The target was the bacterial cell division protein ZapA: MAEVAIAINGRTFSIYCEDGQEQRVTDLSNYVDSRLKDIASAGAANSESHLLVLTSLMLSDEVFDLRQDLEGLSARLKNSEANQNDESEVAQVIDDLAQRIERLSARIKNAG

The starting binder was a 112-residue nanobody (VHH): EVQLVESGGGLVQAGGSLRLSCVASGITIGGRIMAWYRQPPGNERDWVATIIGHITVYADSVKGRFTVSRDNAKNTLYLQMNSLEPEDTATYYCWDLKDKIWGQGTLVTVSS

Predicted starting complex, target first:
Amino acid sequence: MAEVAIAINGRTFSIYCEDGQEQRVTDLSNYVDSRLKDIASAGAANSESHLLVLTSLMLSDEVFDLRQDLEGLSARLKNSEANQNDESEVAQVIDDLAQRIERLSARIKNAG
Amino acid sequence: EVQLVESGGGLVQAGGSLRLSCVASGITIGGRIMAWYRQPPGNERDWVATIIGHITVYADSVKGRFTVSRDNAKNTLYLQMNSLEPEDTATYYCWDLKDKIWGQGTLVTVSS
């Protein structure tokens, strides 16, 4: 168990985490504080509580946007793989059909 | 190269409506923290509203009457102002947090 001191909006908090996670907790707190300061400078908050709520909502909104972006990228990758597979399958069917026609043609000529 | 250009201001009677536009160039406004401010004649610049991703926050004096929206395709931020009152008379400014850029302002005059 490790203890990390973080600062949010100029106030210090003591946070406990697993050993080895101290830098991650520090990085997370710096990210939150940076976003909080952005919102504060934009004039939107009337109290520290309101500022924290808006910061939480903004971070959640970013998560929702990132999830949507990942789903879109996943769909495009899946379509690209499907198109590649479809083209290969179509080519194989055409080749198979061509071979069948050639074999049939050969049989007709030998019969006659 | 980054510019914000407000338009849509003018003279309107109390109870009327106006829609202000802020066209951005040199930046893409989607996802940015942006705000509207206003400066009444002879007074300091006051915060009006902020848009944070998909979240909008309003000053108490304009809640229910003003609406912020953005059109990413036109790279434009809007301020719809309804039920205007003489106290809303001011030069309205668009503001972008990331680059800390103000527009030139558009004057709104509300006559009683």
């Amino acid at each position: 168990m490790a203890e990390v001191a973080i600062a949010i909006n100029g106030r210090t908090f003591s946070i406990y985490c697993e050993d080895g996670q101290e830098q991650r907790v520090t990085d997370l707190s710096n990210y939150v504080d940076s976003r909080l300061k952005d919102i504060a400078s934009a004039g939107a908050a009337n109290s520290e509580s309101h500022l924290l709520v808006l910061t939480s909502l903004m971070l959640s909104d970013e998560v929702f946007d990132l999830r949507q972006d990942l789903e879109g990228l996943s769909a495009r990758l899946k379509n690209s793989e499907a198109n590649q597979n479809d083209e290969s399958e179509v080519a194989q069917v055409i080749d198979d059909l061509a071979q069948r026609i050639e074999r049939l043609s050969a049989r007709i000529k030998n019969a006659g | 190269e980054v510019q914000l250009v407000e338009s849509g201001g003018g003279l309107v009677q109390a109870g009327g409506s106006l829609r202000l536009s802020c066209v951005a160039s040199g930046i893409t406004i989607g996802g940015r923290i942006m705000a509207w401010y206003r400066q009444p004649p002879g007074n300091e610049r006051d915060w009006v509203a902020t848009i944070i991703g998909h979240i909008t926050v309003y000053a108490d004096s304009v809640k229910g009457r003003f609406t912020v929206s953005r059109d990413n395709a036109k790279n434009t931020l809007y301020l719809q102002m309804n039920s205007l009152e003489p106290e809303d008379t001011a030069t309205y400014y668009c503001w972008d947090l990331k680059d800390k850029i103000w527009g030139q302002g558009t004057l709104v005059t509300v006559s009683s």

The site lay on two helical stretches of ZapA and the loop residues G43 and A44 between them. Binder W47 and T50 hydrogen-bonded to the backbone of target A42, while binder I52, I55 and V57 covered a hydrophobic patch of target I39, A44, L54, L57 and M58. Binder H54 hydrogen-bonded to target D61, and binder W95 and L97 rested on target A42 and D38, respectively. Numbering is sequential along each chain and follows no antibody scheme.

All structures and binding outcomes here were computed, not measured. Each variant was made from the baseline, the best design up to that point.

## Variant 1

With T50Y, G53S and V57I in CDR2, recognition of the target was predicted to deteriorate. T50 had bonded to the backbone of target A42, V57 had leaned on target A44 and L54, and G53 had grazed target D61. The variant could not be placed reliably. Tyrosine may have been too large beside the target loop, but its effect was not isolated.

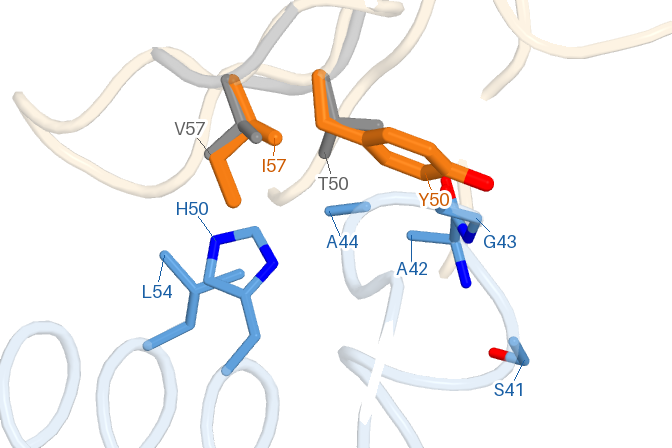
T50Y and V57I laid onto the earlier pose, with old side chains gray, new ones orange and target residues, including A42, A44 and L54, blue. The close-ups each come from a single predicted structure, whose polar contacts are dashed; the description keeps to bonds found in a majority of the models.

## Variant 2

The G53R, K98P variant's predicted engagement with the target intensified. Where glycine had offered no side chain, R53 lay along target M58, D61 and E62 and formed salt bridges with D61 and D65. Binder I33 gained contact with target I39, while binder H54 lost its backbone hydrogen bond. Position 98 in CDR3 had no steady contact before or after, so arginine's match to the acidic patch was the likelier cause. Both edits were carried forward.

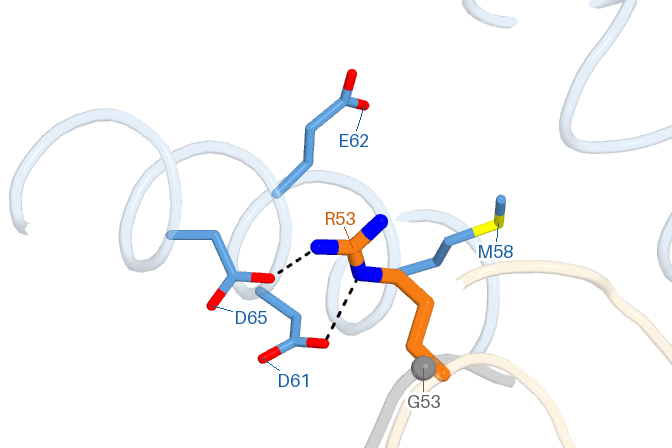
G53R beside target M58, D61, E62 and D65.

## Variant 3

Against the target, the R53K, V57I variant was predicted to perform far worse than the baseline. No dependable pose emerged. Lysine kept the charge that suited target D61 and D65 but lacked arginine's broad guanidinium group, and isoleucine added bulk where valine had met target A44 and L54. Either could have mattered.

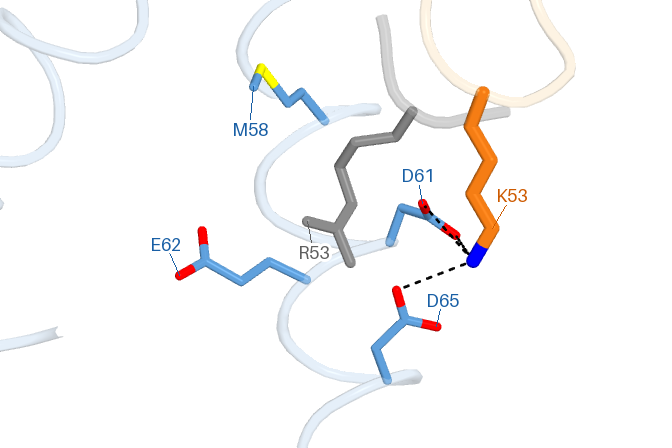
R53K with target M58, D61, E62 and D65.

## Variant 4

The outcome of L97A in CDR3 was a predicted gain in binding. Alanine still touched target D38, as leucine had. Binder A35 now reached target A42, and binder Y37 and W95 hydrogen-bonded to the backbone of target S41. The smaller side chain apparently let this face settle closer to the helix, and the edit joined the baseline.

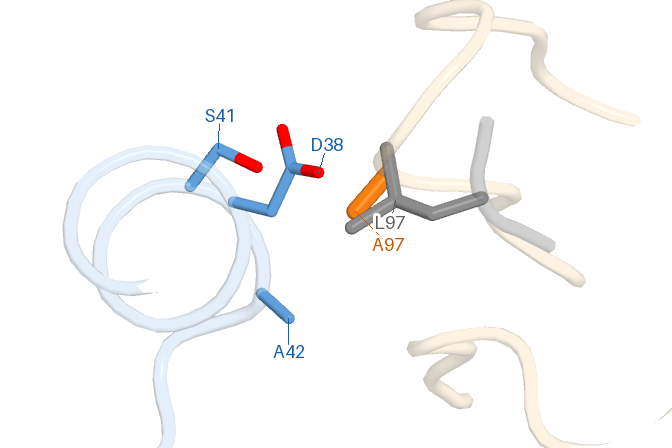
L97A near target D38, S41 and A42.

## Variant 5

Following I33L, A35T and A97L, the binder was predicted to bind far more weakly. In CDR1, position 33 lost target M58 and position 35 only brushed target A42, while L97 stayed on target D38. Binder W47 and T50 lost their hydrogen bonds to the target A42 backbone, and binder Y37 switched its bond from target S41 to A42. Added bulk may have unseated this face.

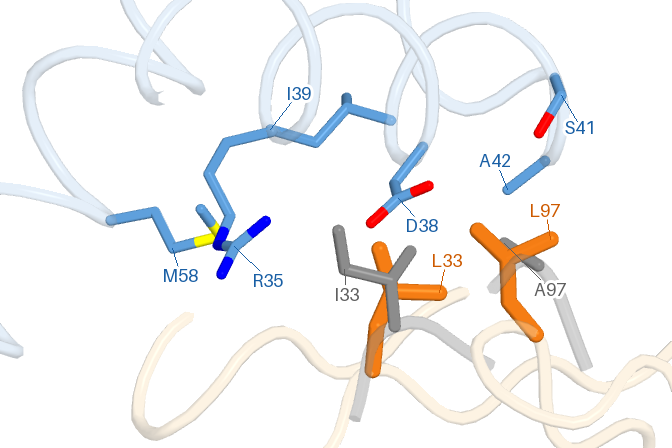
I33L and A97L among target D38, I39, A42 and M58.

## Variant 6

Together, T50W, R53Y and H54K were predicted to be highly detrimental to binding relative to the baseline. They replaced the CDR2 side chains that had bonded to target A42, D61 and D65, and the model found no convincing placement. Losing several polar anchors at once was a plausible cause.

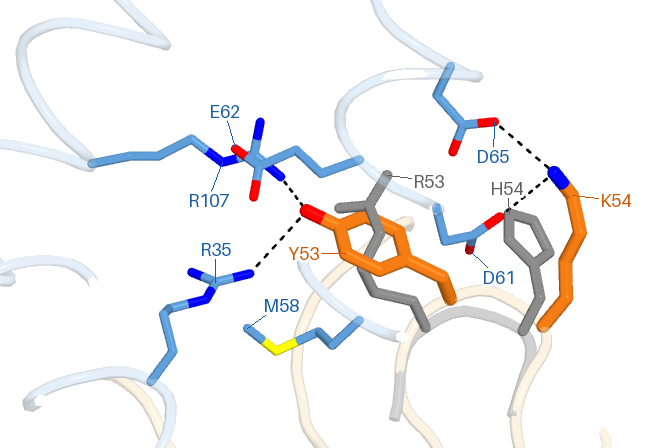
R53Y and H54K near target M58, D61, E62 and D65.

## Variant 7

With I52Y and R53K, recognition was expected to deteriorate sharply. Y52 kept target M58 but gave up I39 and hydrogen-bonded to D61. K53 retained the salt bridges without arginine's close packing, and binder H54 and I55 came away from target D61 and L57. Charge pairing alone seemed insufficient to hold CDR2 in place.

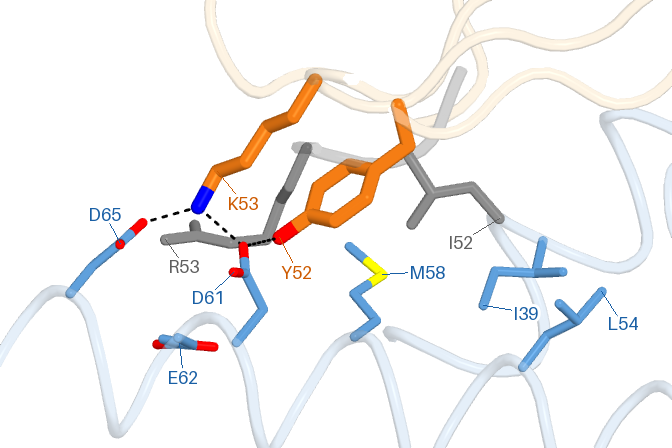
I52Y and R53K against target I39, M58, D61 and D65.

## Variant 8

The I33F, T50S, I55K variant's modelled engagement faded greatly. I33 had sat on target D38, I39 and M58, T50 at target A42 and A44, and I55 on target L57. The new pose was too uncertain to show whether the bulky ring, the lost methyl group or the added charge was responsible.

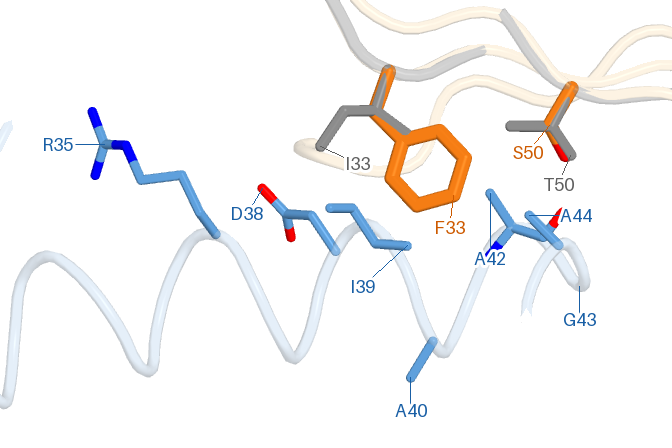
I33F and T50S laid onto the earlier pose, near target D38, I39, A42 and A44.

## Variant 9

The R53H, A97L variant performed far worse than the baseline in the predictions. Histidine, shorter than arginine and mostly uncharged, only skimmed target M58, D61 and D65. L97 still met target D38, but binder I33 and A35 lost target I39 and A42, and binder W95 lost its bond to the target S41 backbone. Both edits may have contributed.

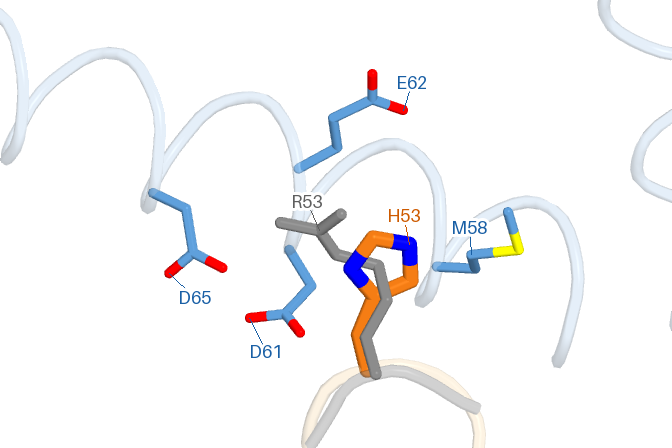
R53H facing target M58, D61, E62 and D65.

## Variant 10

The outcome of I33L, I52F and P98I was a large predicted loss of binding. L33 added target A42 to its contacts and F52 added target L54, while I98 remained peripheral. However, binder W95 left target A42 and binder A97 left target D38. The reshaped hydrophobic side chains may have propped CDR3 away from the helix.

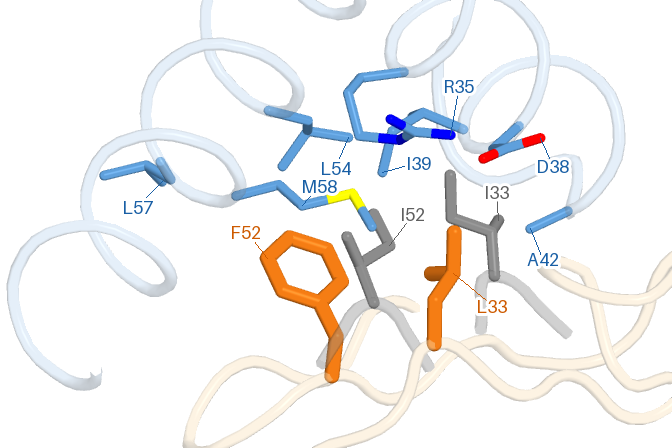
I33L and I52F among target I39, A42, L54 and M58.

## Variant 11

Following G31N, I33V and K100R, the binder was predicted to bind more strongly. In CDR3, K100 had hardly reached target D38, whereas R100 formed a salt bridge with it and lay against target S41. Binder W95 gained a further hydrogen bond to that serine. In CDR1, V33 kept isoleucine's partners and N31 came just within reach of target D65. The contacts pointed to R100 without isolating it, and all three edits were carried forward.

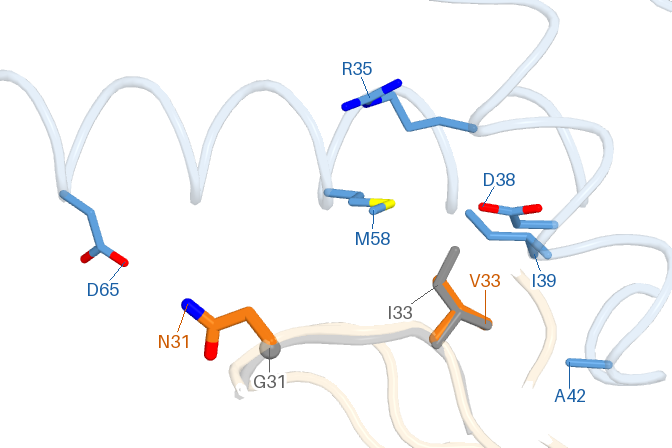
I33V and G31N with target D38, I39, M58 and D65.

## Variant 12

The reversions V33I, R53G and P98K were predicted to be strongly detrimental relative to the baseline. Contacts at positions 33 and 98 were unchanged, but glycine gave up arginine's packing and its salt bridges to target D61 and D65. That loss probably outweighed the hydrogen bonds gained from the binder H54 backbone to target D61 and from binder R100 to target S41.

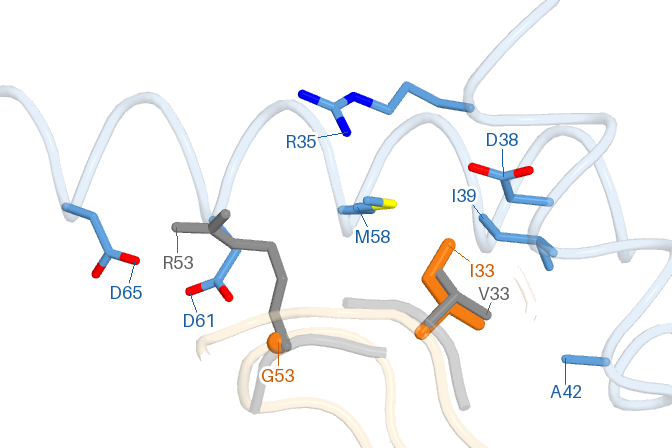
V33I and R53G near target I39, M58, D61 and D65.

## Variant 13

With R32K, T50F and R100F, predicted recognition deteriorated severely, and no trustworthy pose remained. R32 had made no lasting contact, which cast suspicion on the phenylalanines. Their rings could supply neither the hydrogen bond from T50 to target A42 nor the salt bridge from R100 to target D38.

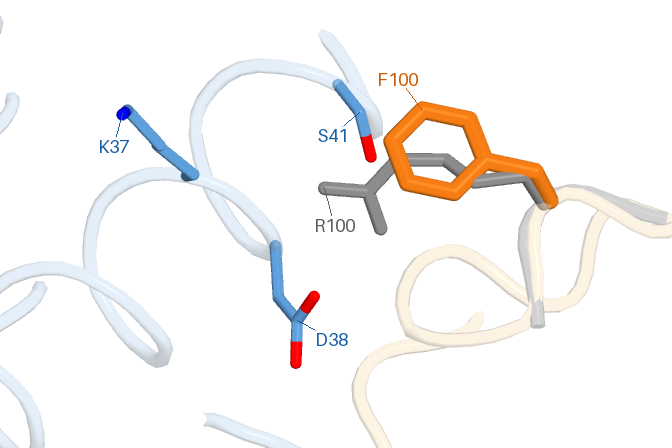
R100F laid onto the earlier pose, beside target K37, D38 and S41.

## Variant 14

The V33I, I52N, A97L variant's computed engagement fell steeply, and its placement was unresolved. Asparagine put a polar amide where I52 had covered hydrophobic target I39, L54 and M58, while the other edits added bulk near target D38. Both kinds of change could have hurt.

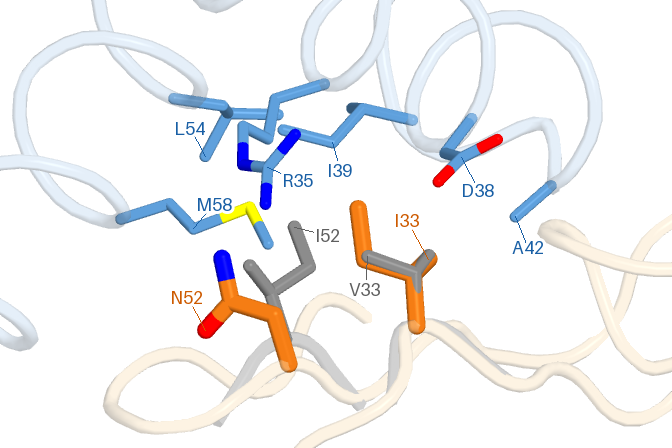
V33I and I52N laid onto the earlier pose, among target D38, I39, L54 and M58.

## Variant 15

Against the target, the T50I, I52F, A97F variant was predicted to fare much worse than the baseline. It yielded no reliable structure. Isoleucine lacked threonine's hydroxyl for bonding to target A42, and the rings may have crowded the surfaces around target M58 and D38.

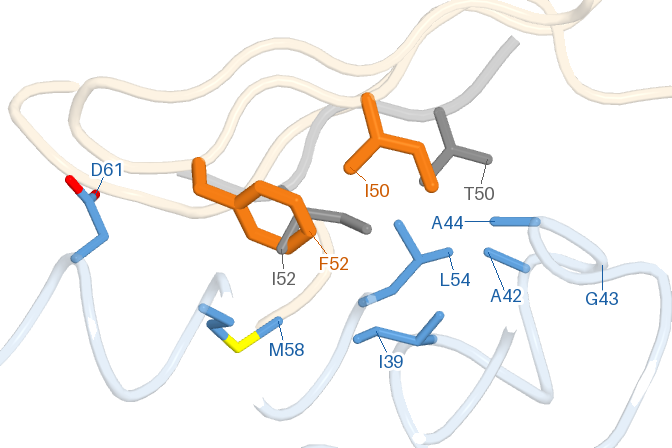
I52F and T50I near target I39, A42, A44, L54 and M58.

## Variant 16

The outcome of R53G and P98R was a predicted loss of binding. Glycine again surrendered the salt bridges to target D61 and D65, although the binder H54 backbone regained its bond to target D61. R98 went beyond proline's glancing contact to form a salt bridge with target D38, but it also approached the positive charge of target R35. It seemed to compensate only partly, if at all.

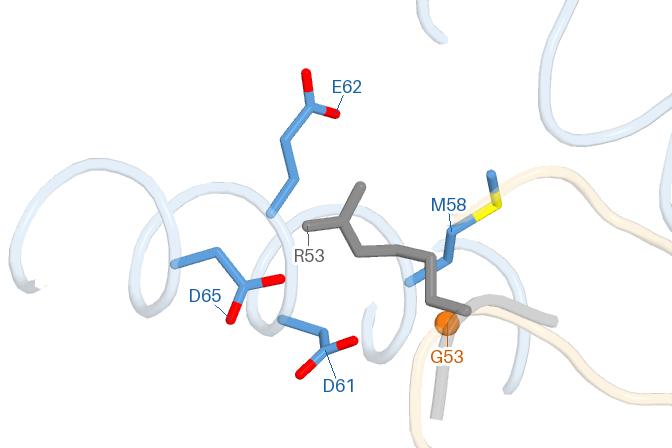
R53G opposite target M58, D61, E62 and D65.

## Variant 17

Following V33P, T50V and W95Y, modelled binding was far weaker. P33 lost target I39 and scarcely reached D38 and M58. V50 and Y95 stayed in contact but lacked the old backbone hydrogen bonds to target A42 and S41, respectively, though Y95 still bonded to the serine side chain. Binder Y37 shifted a bond from target G43 to A42. Poorer packing and lost backbone bonds probably both counted.

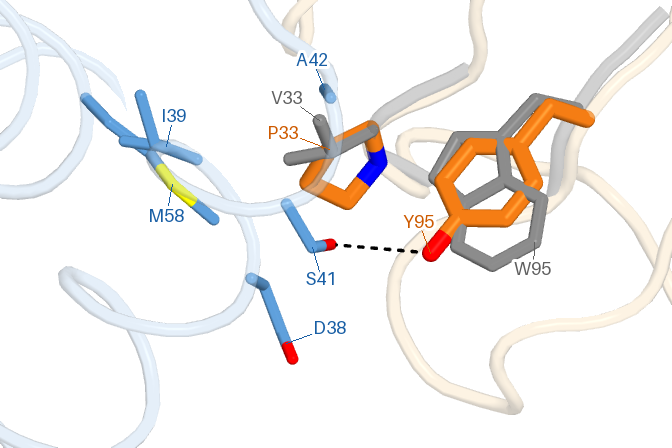
W95Y and V33P with target D38, I39, S41, A42 and M58.

## Variant 18

I55S was predicted to be neutral for binding, and the baseline was kept. Serine lost isoleucine's contact with target L57, while binder P98 settled against target D38. This suggested that the hydrophobic contact at binder position 55 was dispensable.

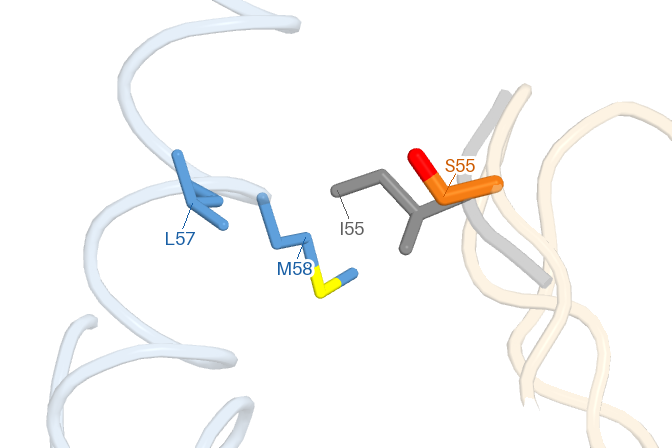
I55S beside target L57 and M58.

## Variant 19

With A97L alone, recognition was predicted to deteriorate greatly. Leucine touched target D38 as alanine had, but binder V33 lost target D38, I39 and M58, even as binder V57 regained target L54. Mirroring variant 4, this suggested that leucine acted as a wedge, holding neighbouring binder residues off the target.

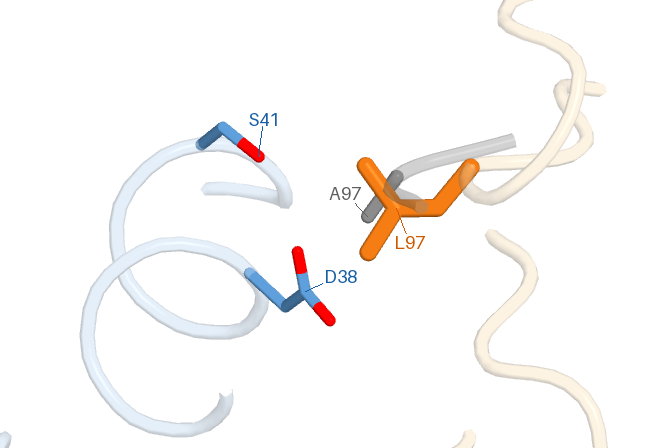
A97L next to target D38 and S41.

## The resulting design

The best design was variant 11, which carried G31N, I33V, G53R, L97A, K98P and K100R and was predicted to bind far better than the start, with a confidently modelled interface.

Its sequence was: EVQLVESGGGLVQAGGSLRLSCVASGITIGNRVMAWYRQPPGNERDWVATIIRHITVYADSVKGRFTVSRDNAKNTLYLQMNSLEPEDTATYYCWDAPDRIWGQGTLVTVSS

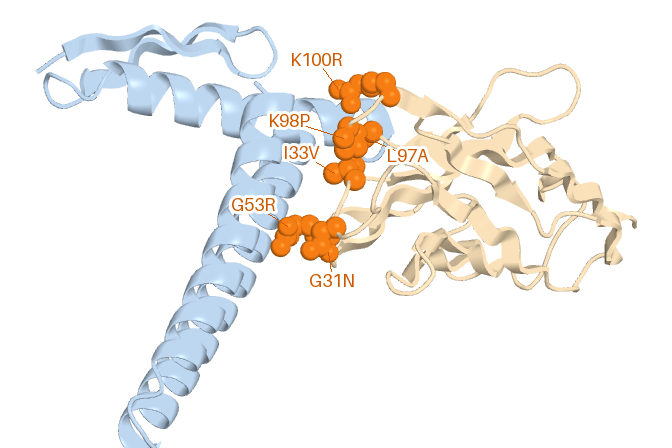
The whole final complex, with the target pale blue, the binder pale orange and side chains that differ from the start as orange spheres.

The predictions favored a compact hydrophobic centre flanked by arginines. Binder V33 and I52 covered target I39 and M58, binder R53 paired with target D61 and D65 while lying along their helix, and binder R100 paired with target D38. Binder Y37, W47, T50 and W95 supplied hydrogen bonds to the target backbone from S41 to G43. A small side chain at binder position 97 was the clearest preference, supported by single edits in both directions, whereas position 55 tolerated serine.

The predictions argued against leucine at binder position 97. They also disfavored every variant that replaced T50 or R53, put an aromatic or polar residue at 52, or put leucine, phenylalanine or proline at 33, although those edits always came with others. Overall, they favored a hydroxyl at 50, modest aliphatic side chains at 33 and 52, arginines at 53 and 100, and alanine at 97.